Biochemist: An arginine stands out on one helix of this site, with an alanine beside it and an isoleucine a turn away. The target is the CRISPR-associated endoribonuclease Cas2 from Actinomycetes, and the binder is a nanobody, numbered sequentially rather than by an antibody scheme.

Target sequence: MALTIVAAYDVSDDSRRARLAALLQTCGDRIQLSVFVLTLGDDELDELQARALSIIDPEEDSLYLFRQCGGCWEAARCIGQAYPPTQEYFWAVL

Starting nanobody: QVQLVESGGGSVQAGGSLRLSCAASGSTDSISRMGWYRQAPGKQRELVAAISDKGGTLYADFVKGRFTISRDNAKNTVYLQMNSLKPEDTAVYYCKATRIDDSSLGDFEDYWGQGTQVTVSS

Predicted starting complex, target first:
């Protein structure tokens, strides 16, 4: 079963930040400057974490991976330009 | 190119300990991460533990504090200390090293060892 993961990071170094974003883009979509929503399986999550470990500096950087249950994700509230990026497209984006 | 040599596998009774070693040679300056994966017969290979060149560590949930990964900075060698071994830990353990290619963002080059057998009898 695929997991929905909210990935949020704080990485000040431009090179490490660009590499981390590129990694997250392979399995998800950016929803804020430093936030991605990922869709991936359990084995893929382990590999993502291992690759993120190659990129981040544990003394300076942070990366959070929040697993979302389906019902919890469906209950998300979106304001302004926000929309559920892993759902079917919503006409309200217009 | 990176070459990996594992050692330290073997047979042990449940509750026992083993220490795996993996020495990297070749183009080691750009290795960003080394780690251990395992594969039991009929199962997919799974992550056990990893350590970055900056000292960050990652453990699979099933490890539950029983294993410790460490790195000898001078020797490009990683160790996996495995304590409180269970029959379920029986598998071939593979060392993996990952390089980041400086020529493009997000490119990872993975290198694998040949594997070392760990057998835990009850």
């Amino acid at each position: 079963m695929a997991l929905t993961i909210v990935a949020a990071y704080d990485v000040s170094d431009d090179s490490r930040r660009a590499r981390l974003a590129a990694l997250l883009q392979t399995c998800g979509d950016r929803i804020q400057l430093s936030v991605f929503v990922l869709t991936l399986g359990d084995d893929e999550l382990d590999e993502l974490q291992a690759r993120a470990l190659s990129i981040i500096d544990p003394e300076e950087d942070s990366l959070y991976l929040f697993r979302q249950c389906g019902g919890c994700w469906e209950a998300a509230r979106c304001i302004g330009q926000a929309y559920p990026p892993t759902q079917e497209y919503f006409w309200a984006v217009l | 190119q990176v070459q990996l040599v594992e050692s330290g596998g073997g047979s042990v009774q449940a509750g026992g300990s083993l220490r795996l070693s993996c020495a990297a040679s070749g183009s080691t300056d750009s290795i960003s991460r080394m780690g251990w994966y395992r594969q039991a017969p009929g199962k997919q290979r799974e992550l056990v533990a990893a350590i970055s060149d900056k000292g960050g560590t990652l453990y699979a949930d099933f490890v539950k504090g029983r294993f410790t990964i460490s790195r000898d900075n001078a020797k490009n060698t990683v160790y996996l200390q495995m304590n409180s071994l269970k029959p379920e830990d029986t598998a071939v353990y593979y060392c993996k090293a990952t390089r980041i290619d400086d020529s493009s963002l997000g490119d990872f080059e993975d290198y694998w060892g040949q594997g070392t057998q760990v057998t835990v009898s009850s």

How do they meet?

Structural biologist: That arginine is the target's Arg51. Its helix, running through Asp46, Glu47, Ala50, Leu53, Ser54 and Ile55, faces all three CDRs and part of the nanobody framework. CDR3 also reaches a second target helix at Ala18 and Arg19. Every structure and every effect on binding here comes from computation, with nothing measured. Each design mutates the incumbent, the best nanobody so far.

Biochemist: What happens with S32Y+R33E+S52A+G56D?

Structural biologist: Predicted binding is reduced. In the starting nanobody, Ser32 and Arg33 of CDR1 hydrogen-bond to the target's Ser54, Arg33 also bonds to the backbone of its Ala50, and Ser52 of CDR2 rests against its Leu53. The mutant cannot be placed reliably, so its contacts are unknown and no single mutation can be blamed.

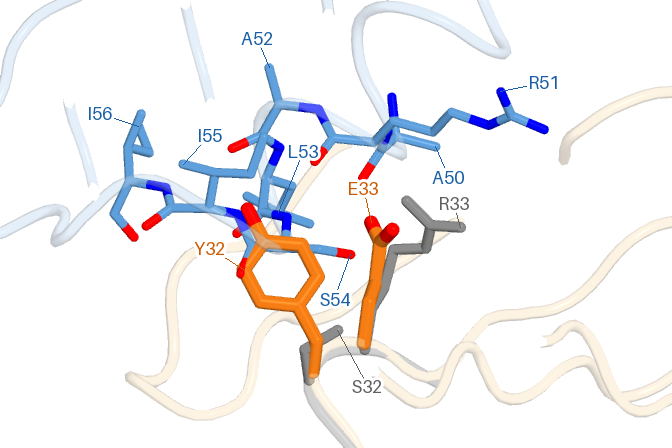
R33E and S32Y overlaid on the incumbent's pose near target Ala50, Arg51 and Ser54, with old side chains gray, new ones orange and target residues blue. These views use one predicted model apiece and draw its polar contacts as dashes; some don't hold up in repeat predictions, and the text doesn't count them.

Biochemist: And S32K+G56W+T98N+D101E?

Structural biologist: Again predicted binding is reduced, with no dependable pose. Ser32's hydrogen bond is at stake, while the nanobody's Gly56, Thr98 and Asp101 only graze the target. Tryptophan might crowd the target's Leu53 and Pro58, but that is conjecture.

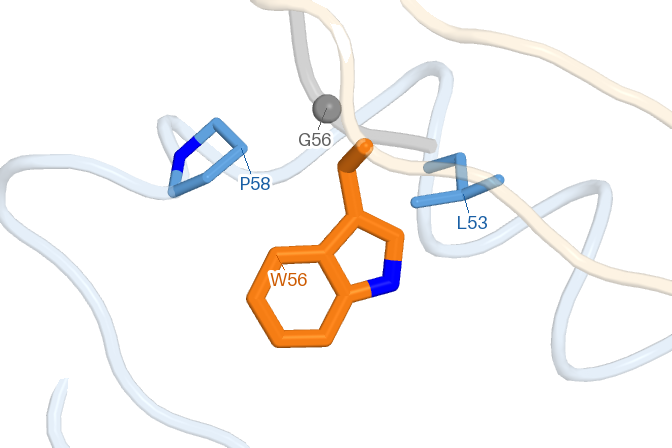
G56W beside target Leu53 and Pro58.

Biochemist: How does R33Y+T57Y fare?

Structural biologist: Predicted binding is greatly improved, and this becomes the incumbent. Tyr33 gives up the arginine's hydrogen bonds and lies against the target's Ala50, Leu53 and Ser54. A neutral ring plausibly suits that surface better than a positive charge next to the target's Arg51. Position 57 in CDR2 only brushes the target before and after, though the two mutations are not tested apart.

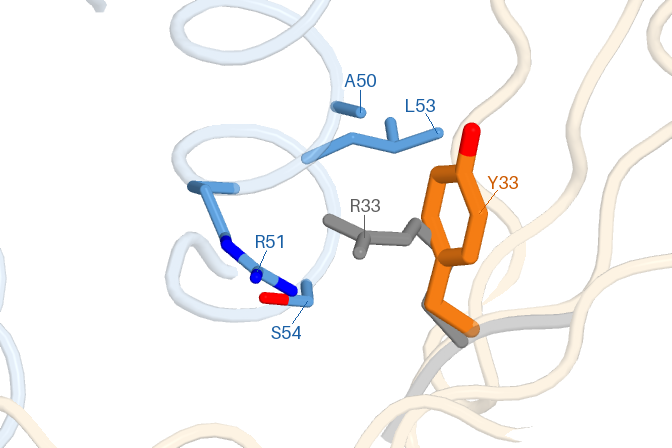
R33Y among target Ala50, Arg51, Leu53 and Ser54.

Biochemist: What about I51Q+G56K?

Structural biologist: Predicted binding is sharply reduced, and the pose is uncertain. Both CDR2 residues have only glancing contact near the target's Leu53, so the contacts explain little. Ile51 usually points into a nanobody's core, and losing it or the flexible glycine could distort the loop.

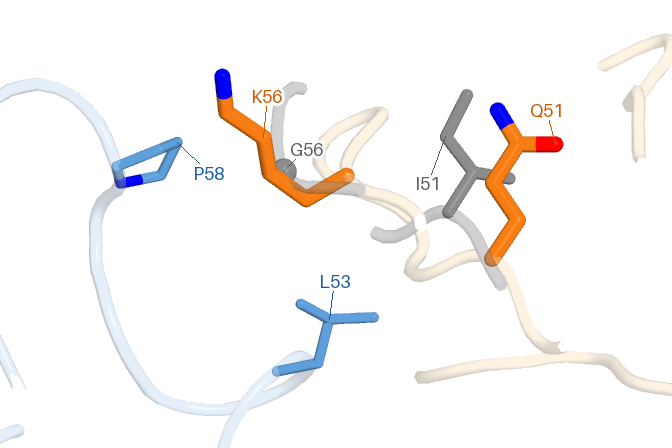
G56K and I51Q near target Leu53 and Pro58.

Biochemist: What does I100N do?

Structural biologist: It leaves predicted binding essentially unchanged, so the incumbent stays. Ile100 in CDR3 lies against the target's Arg19, Ser54 and Ile55, whereas asparagine hardly reaches them, and the neighboring Asp101 and Asp102 lose polar contacts with Arg19. Hydrophobic bulk at position 100 seems dispensable.

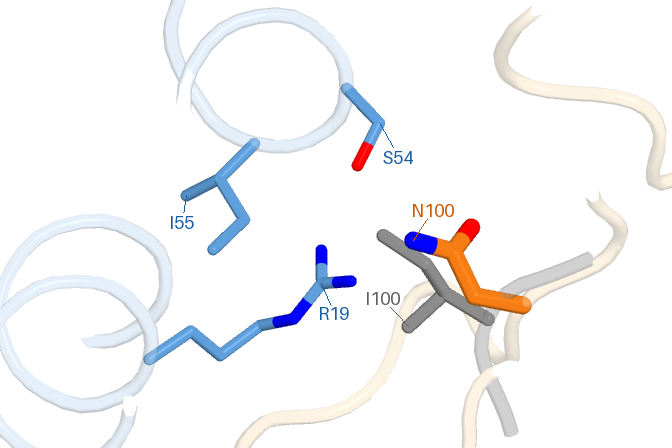
I100N with target Arg19, Ser54 and Ile55.

Biochemist: And F108D?

Structural biologist: There is a large reduction in predicted binding. Phe108 in CDR3 covers the target's Arg51 and Ile55. Aspartate forms a salt bridge with Arg51 but abandons Ile55, and the nanobody's Ser32, Tyr33 and Ile100 each lose some packing. A charge pair apparently cannot replace a ring lying across that nonpolar surface.

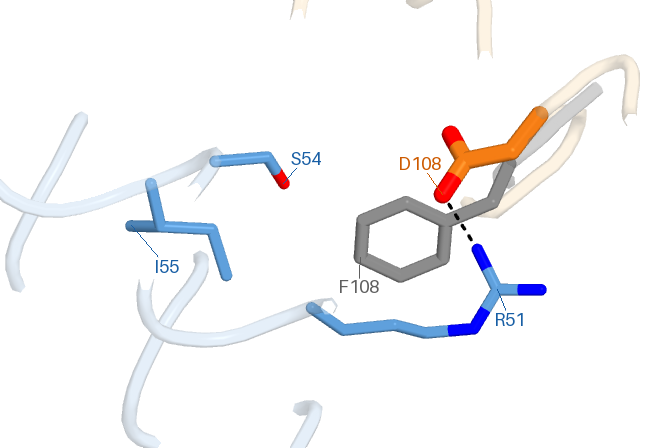
F108D with target Arg51, Ser54 and Ile55.

Biochemist: What comes of M34V+K54R+T98S+I100E?

Structural biologist: Predicted binding is improved, and all four mutations carry forward. Lys54 in CDR2 touches the target's Asp57 and Pro58; as arginine it pairs with Asp57 and hydrogen-bonds to the Ile56 backbone, although it nears the target's positive Arg16. Glu100 forms a salt bridge with the target's Arg19, and Tyr33 gains hydrogen bonds to its Glu47 and Arg51. Val34 and Ser98 make no lasting contact. The new polar interactions are a likely explanation, but the credit belongs to the set.

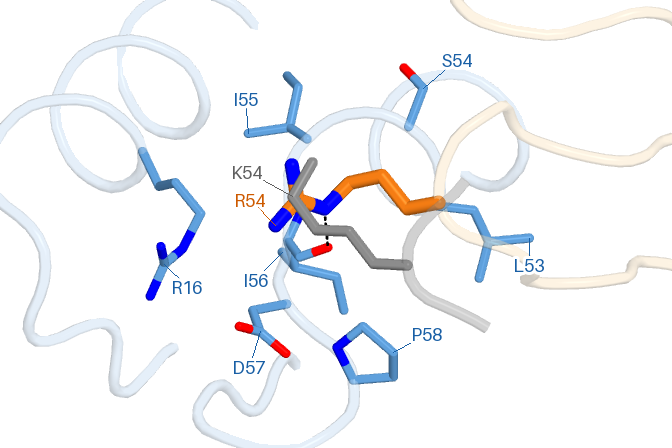
K54R near target Arg16, Ile56 and Asp57.

Biochemist: How about E100I+D107F?

Structural biologist: That pair reduces predicted binding. Isoleucine still touches the target's Arg19 but cannot form the salt bridge, and Tyr33 loses its bond to the target's Arg51. Phe107 settles against the target's Thr26, which Asp107 only skims, without making up the difference. This fits a useful charge at position 100, though either mutation could be responsible.

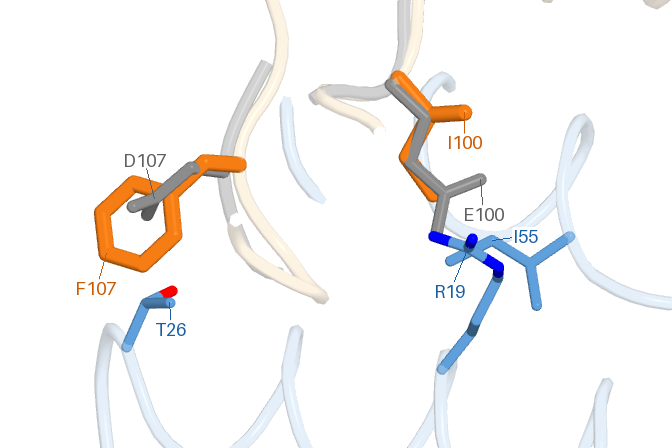
E100I and D107F with target Arg19, Thr26 and Ile55.

Biochemist: What is the effect of S52T?

Structural biologist: Predicted binding is improved, making this the incumbent. Threonine meets the same target residues as serine, Leu53 and Ser54, and its extra methyl probably fills the space more snugly. Across the interface, the nanobody's Leu105 gains contact with the target's Arg19 and Ala22, and Phe108 with Ile55, while Arg54 loses some packing. The whole binder may be seated a little differently.

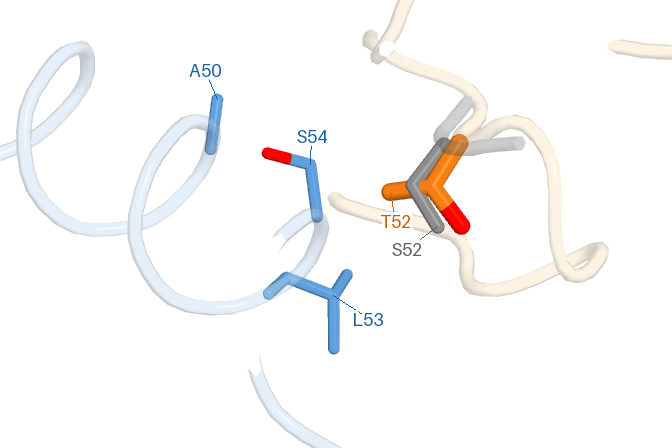
S52T against target Ala50, Leu53 and Ser54.

Biochemist: And T52H?

Structural biologist: Predicted binding is heavily reduced, and no trustworthy pose emerges. Thr52 sits directly against the target's Leu53 and Ser54, where there is probably too little room for an imidazole ring.

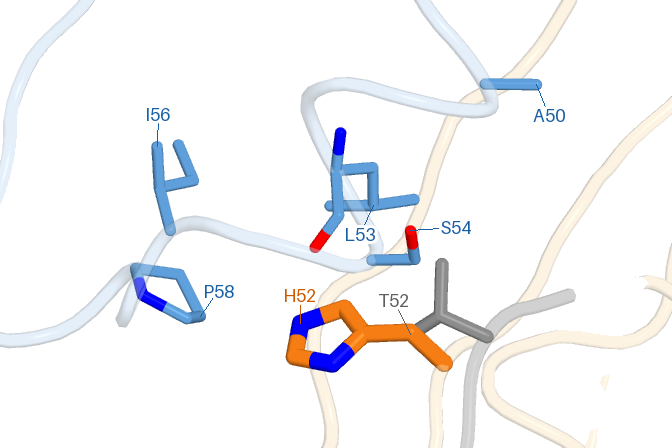
T52H near target Ala50, Leu53 and Ser54.

Biochemist: What does F108L give?

Structural biologist: A large reduction in predicted binding, with the binder's placement left uncertain. Leucine is hydrophobic but lacks phenylalanine's reach and flat face. I infer that covering the target's Arg51 and Ile55 takes the right shape as well as nonpolar character.

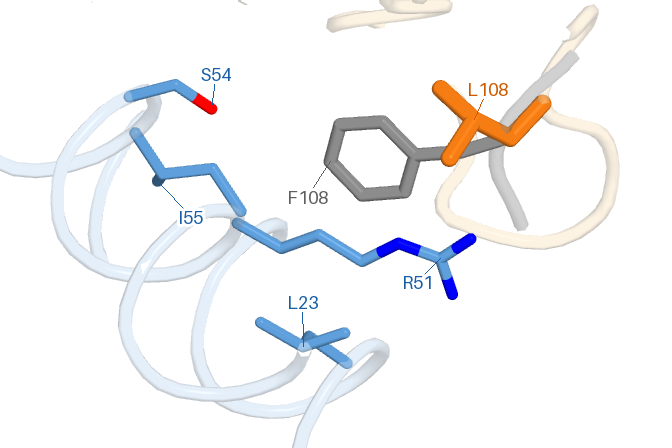
F108L overlaid on the incumbent's pose by target Leu23, Arg51 and Ile55.

Biochemist: How does Y33I+R54K+E100L+F108W do?

Structural biologist: Predicted binding is greatly reduced. Ile33 keeps tyrosine's packing but cannot hydrogen-bond to the target's Glu47 and Arg51, and Leu100 touches the target's Arg19 without a salt bridge. Lys54 moves its backbone bonding from the target's Ile56 to Ser54 and Ile55, while Trp108 touches the same residues as phenylalanine. Lost polar contacts are a plausible cause, but the effects cannot be separated.

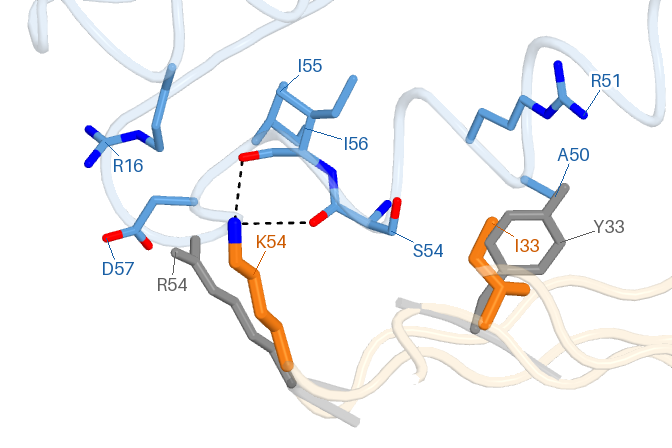
Y33I and R54K near target Ala50, Arg51, Ser54 and Ile56.

Biochemist: And S32N+T52I+Y57L+D110Q?

Structural biologist: Here predicted binding is steeply reduced, without a credible pose. Glutamine removes the charge that lets Asp110 in CDR3 pair with the target's Arg51, and isoleucine enlarges position 52 against the target's Leu53 and Ser54. Either could matter. Ser32 and Tyr57 are marginal contacts in the incumbent, which does not clear their replacements.

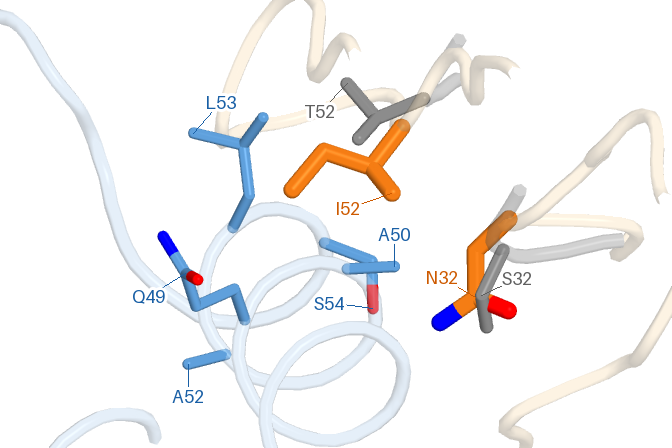
T52I and S32N overlaid on the incumbent's pose near target Ala50, Leu53 and Ser54.

Biochemist: What about Y33V+R54K?

Structural biologist: Predicted binding is reduced. Valine keeps contact only with the target's Ser54, giving up Ala50 and the hydrogen bonds to Glu47 and Arg51. Lys54 still finds target backbone but lies near the positive Arg19, and the framework's Tyr37 loses packing with the target's Glu47. Tyrosine's length and hydroxyl look valuable, though the lysine may share the blame.

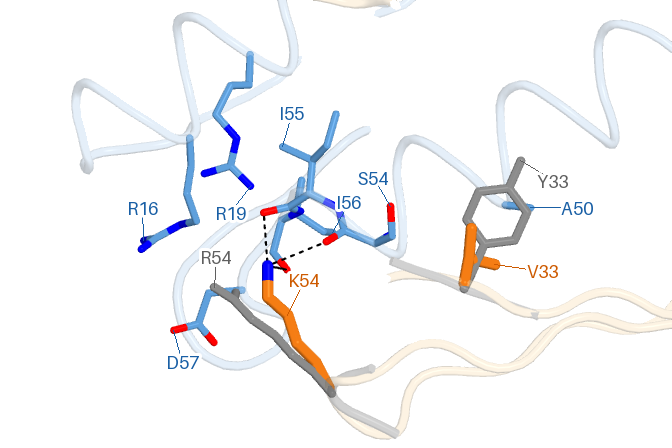
R54K and Y33V with target Arg19, Ala50, Ser54 and Ile55.

Biochemist: What happens with T52Y+L58E?

Structural biologist: Predicted binding is strongly reduced, and the complex cannot be modelled with confidence. Tyrosine at 52 may crowd the helix, as suspected for histidine. Leu58 in CDR2 rests on the target's Gln49 and Ala50, and a glutamate there could also be repelled by the target's nearby Asp46.

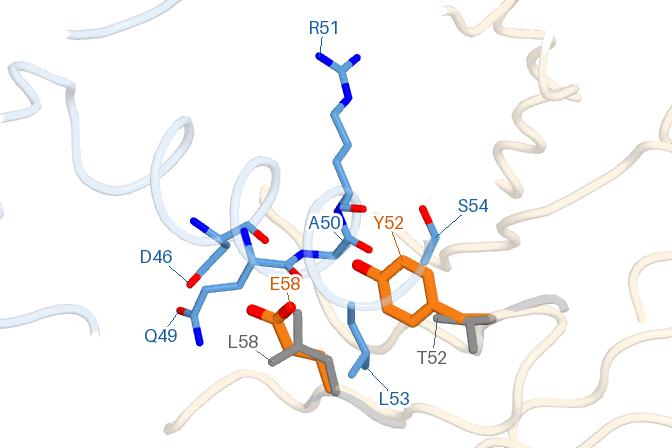
T52Y and L58E overlaid on the incumbent's pose along target Asp46, Gln49, Ala50 and Leu53.

Biochemist: And F108Y?

Structural biologist: The added hydroxyl reduces predicted binding. The ring stays on the target's Arg51 but leaves Ile55. Tyr33 also loses its bond to Arg51, and Leu105 its contact with the target's Ala22. A polar tip seems to fit poorly here, perhaps shifting the ring and its neighbors.

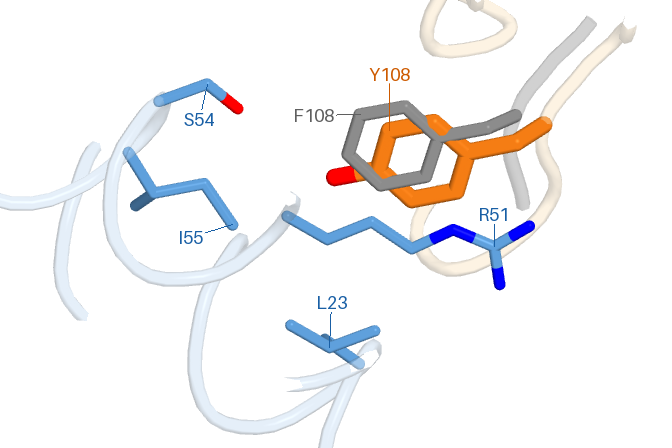
F108Y with target Leu23, Arg51 and Ile55.

Biochemist: How does L58F+F108E fare?

Structural biologist: Predicted binding is severely reduced, and there is no reliable pose to inspect. Glutamate removes the ring from the target's Arg51 and Ile55, echoing the costly aspartate. That could suffice, so little can be concluded about phenylalanine at 58.

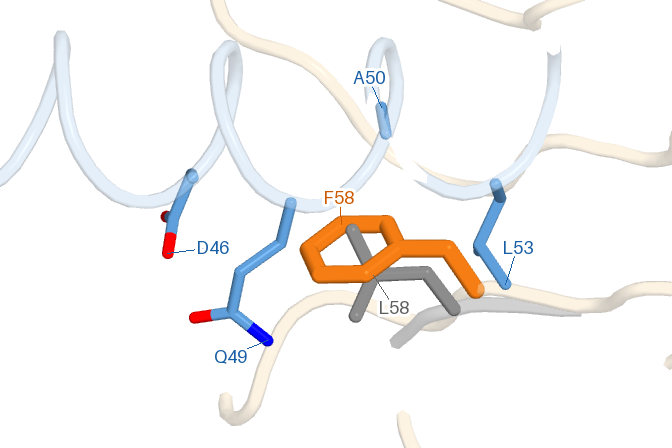
L58F near target Asp46, Gln49, Ala50 and Leu53.

Biochemist: What does L58H do?

Structural biologist: Predicted binding is about unchanged, and the incumbent keeps leucine. Histidine retains contact with the target's Gln49 and trades Ala50 for packing and a hydrogen bond with Asp46. The exchange appears to be roughly even.

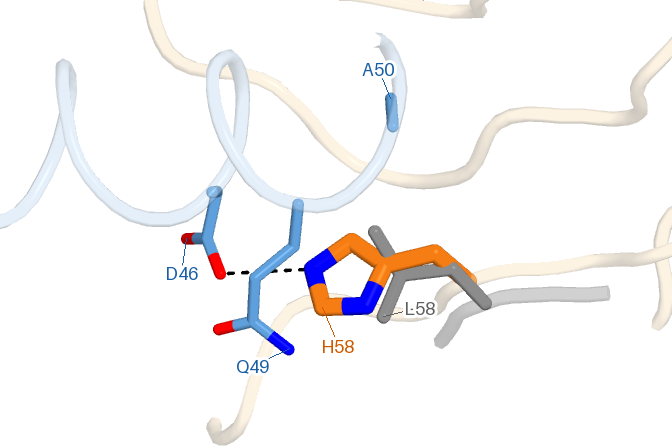
L58H beside target Asp46, Gln49 and Ala50.

Biochemist: And D107T?

Structural biologist: Predicted binding stays effectively unchanged, so the mutation is not kept. Asp107 just skims the target's Thr26, and threonine makes no persistent contact. The nanobody's Arg54 also loses its bond to the target's Ile56 backbone at no evident cost, suggesting that bond is not essential.

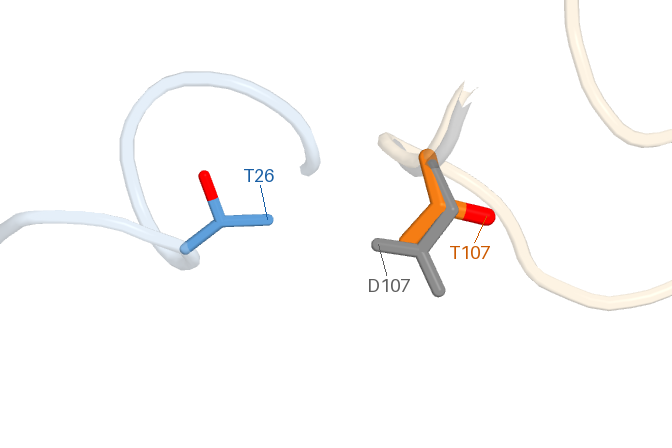
D107T near target Thr26.

Biochemist: Which design is best overall?

Structural biologist: The one carrying R33Y+M34V+S52T+K54R+T57Y+T98S+I100E. Its predicted binding is greatly improved over the start, and its modelled interface is confident.

Its sequence: QVQLVESGGGSVQAGGSLRLSCAASGSTDSISYVGWYRQAPGKQRELVAAITDRGGYLYADFVKGRFTISRDNAKNTVYLQMNSLKPEDTAVYYCKASREDDSSLGDFEDYWGQGTQVTVSS

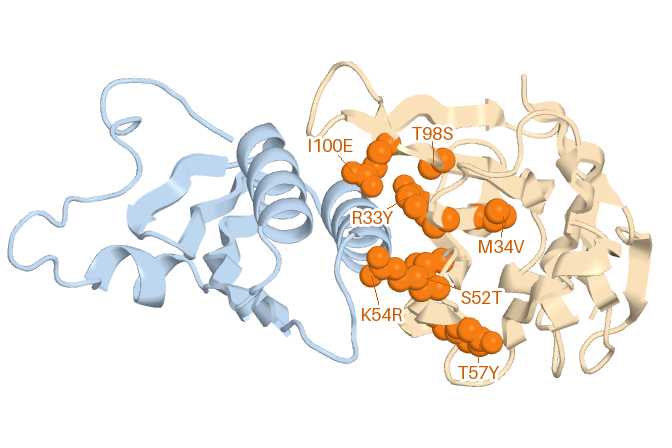
The whole final complex, with the target pale blue, the nanobody pale orange and side chains that differ from the start as orange spheres.

Biochemist: So what does this target want from a binder?

Structural biologist: The predictions favor close coverage of the helix around its Arg51. The clearest preferences are phenylalanine at binder position 108, spanning the target's Arg51 and Ile55, and a small threonine at 52, against its Leu53 and Ser54. Tyrosine at 33, lying over the target's Ala50 and bonding to Glu47 and Arg51, is also favored, though only ever changed alongside other mutations. The same caveat applies to Glu100, paired with the target's Arg19, and to the nanobody's Arg54.

Around these, the modelled interface pairs the binder's Asp110 with Arg51, its Lys96 and Tyr37 with Glu47, and its Leu105 with the second helix. Position 58 tolerates histidine, and 107 tolerates threonine. The predictions argue against bulky residues at 52, against trading Phe108 for an acid, leucine or even tyrosine, and, more tentatively, against aliphatic replacements for Tyr33 and Glu100.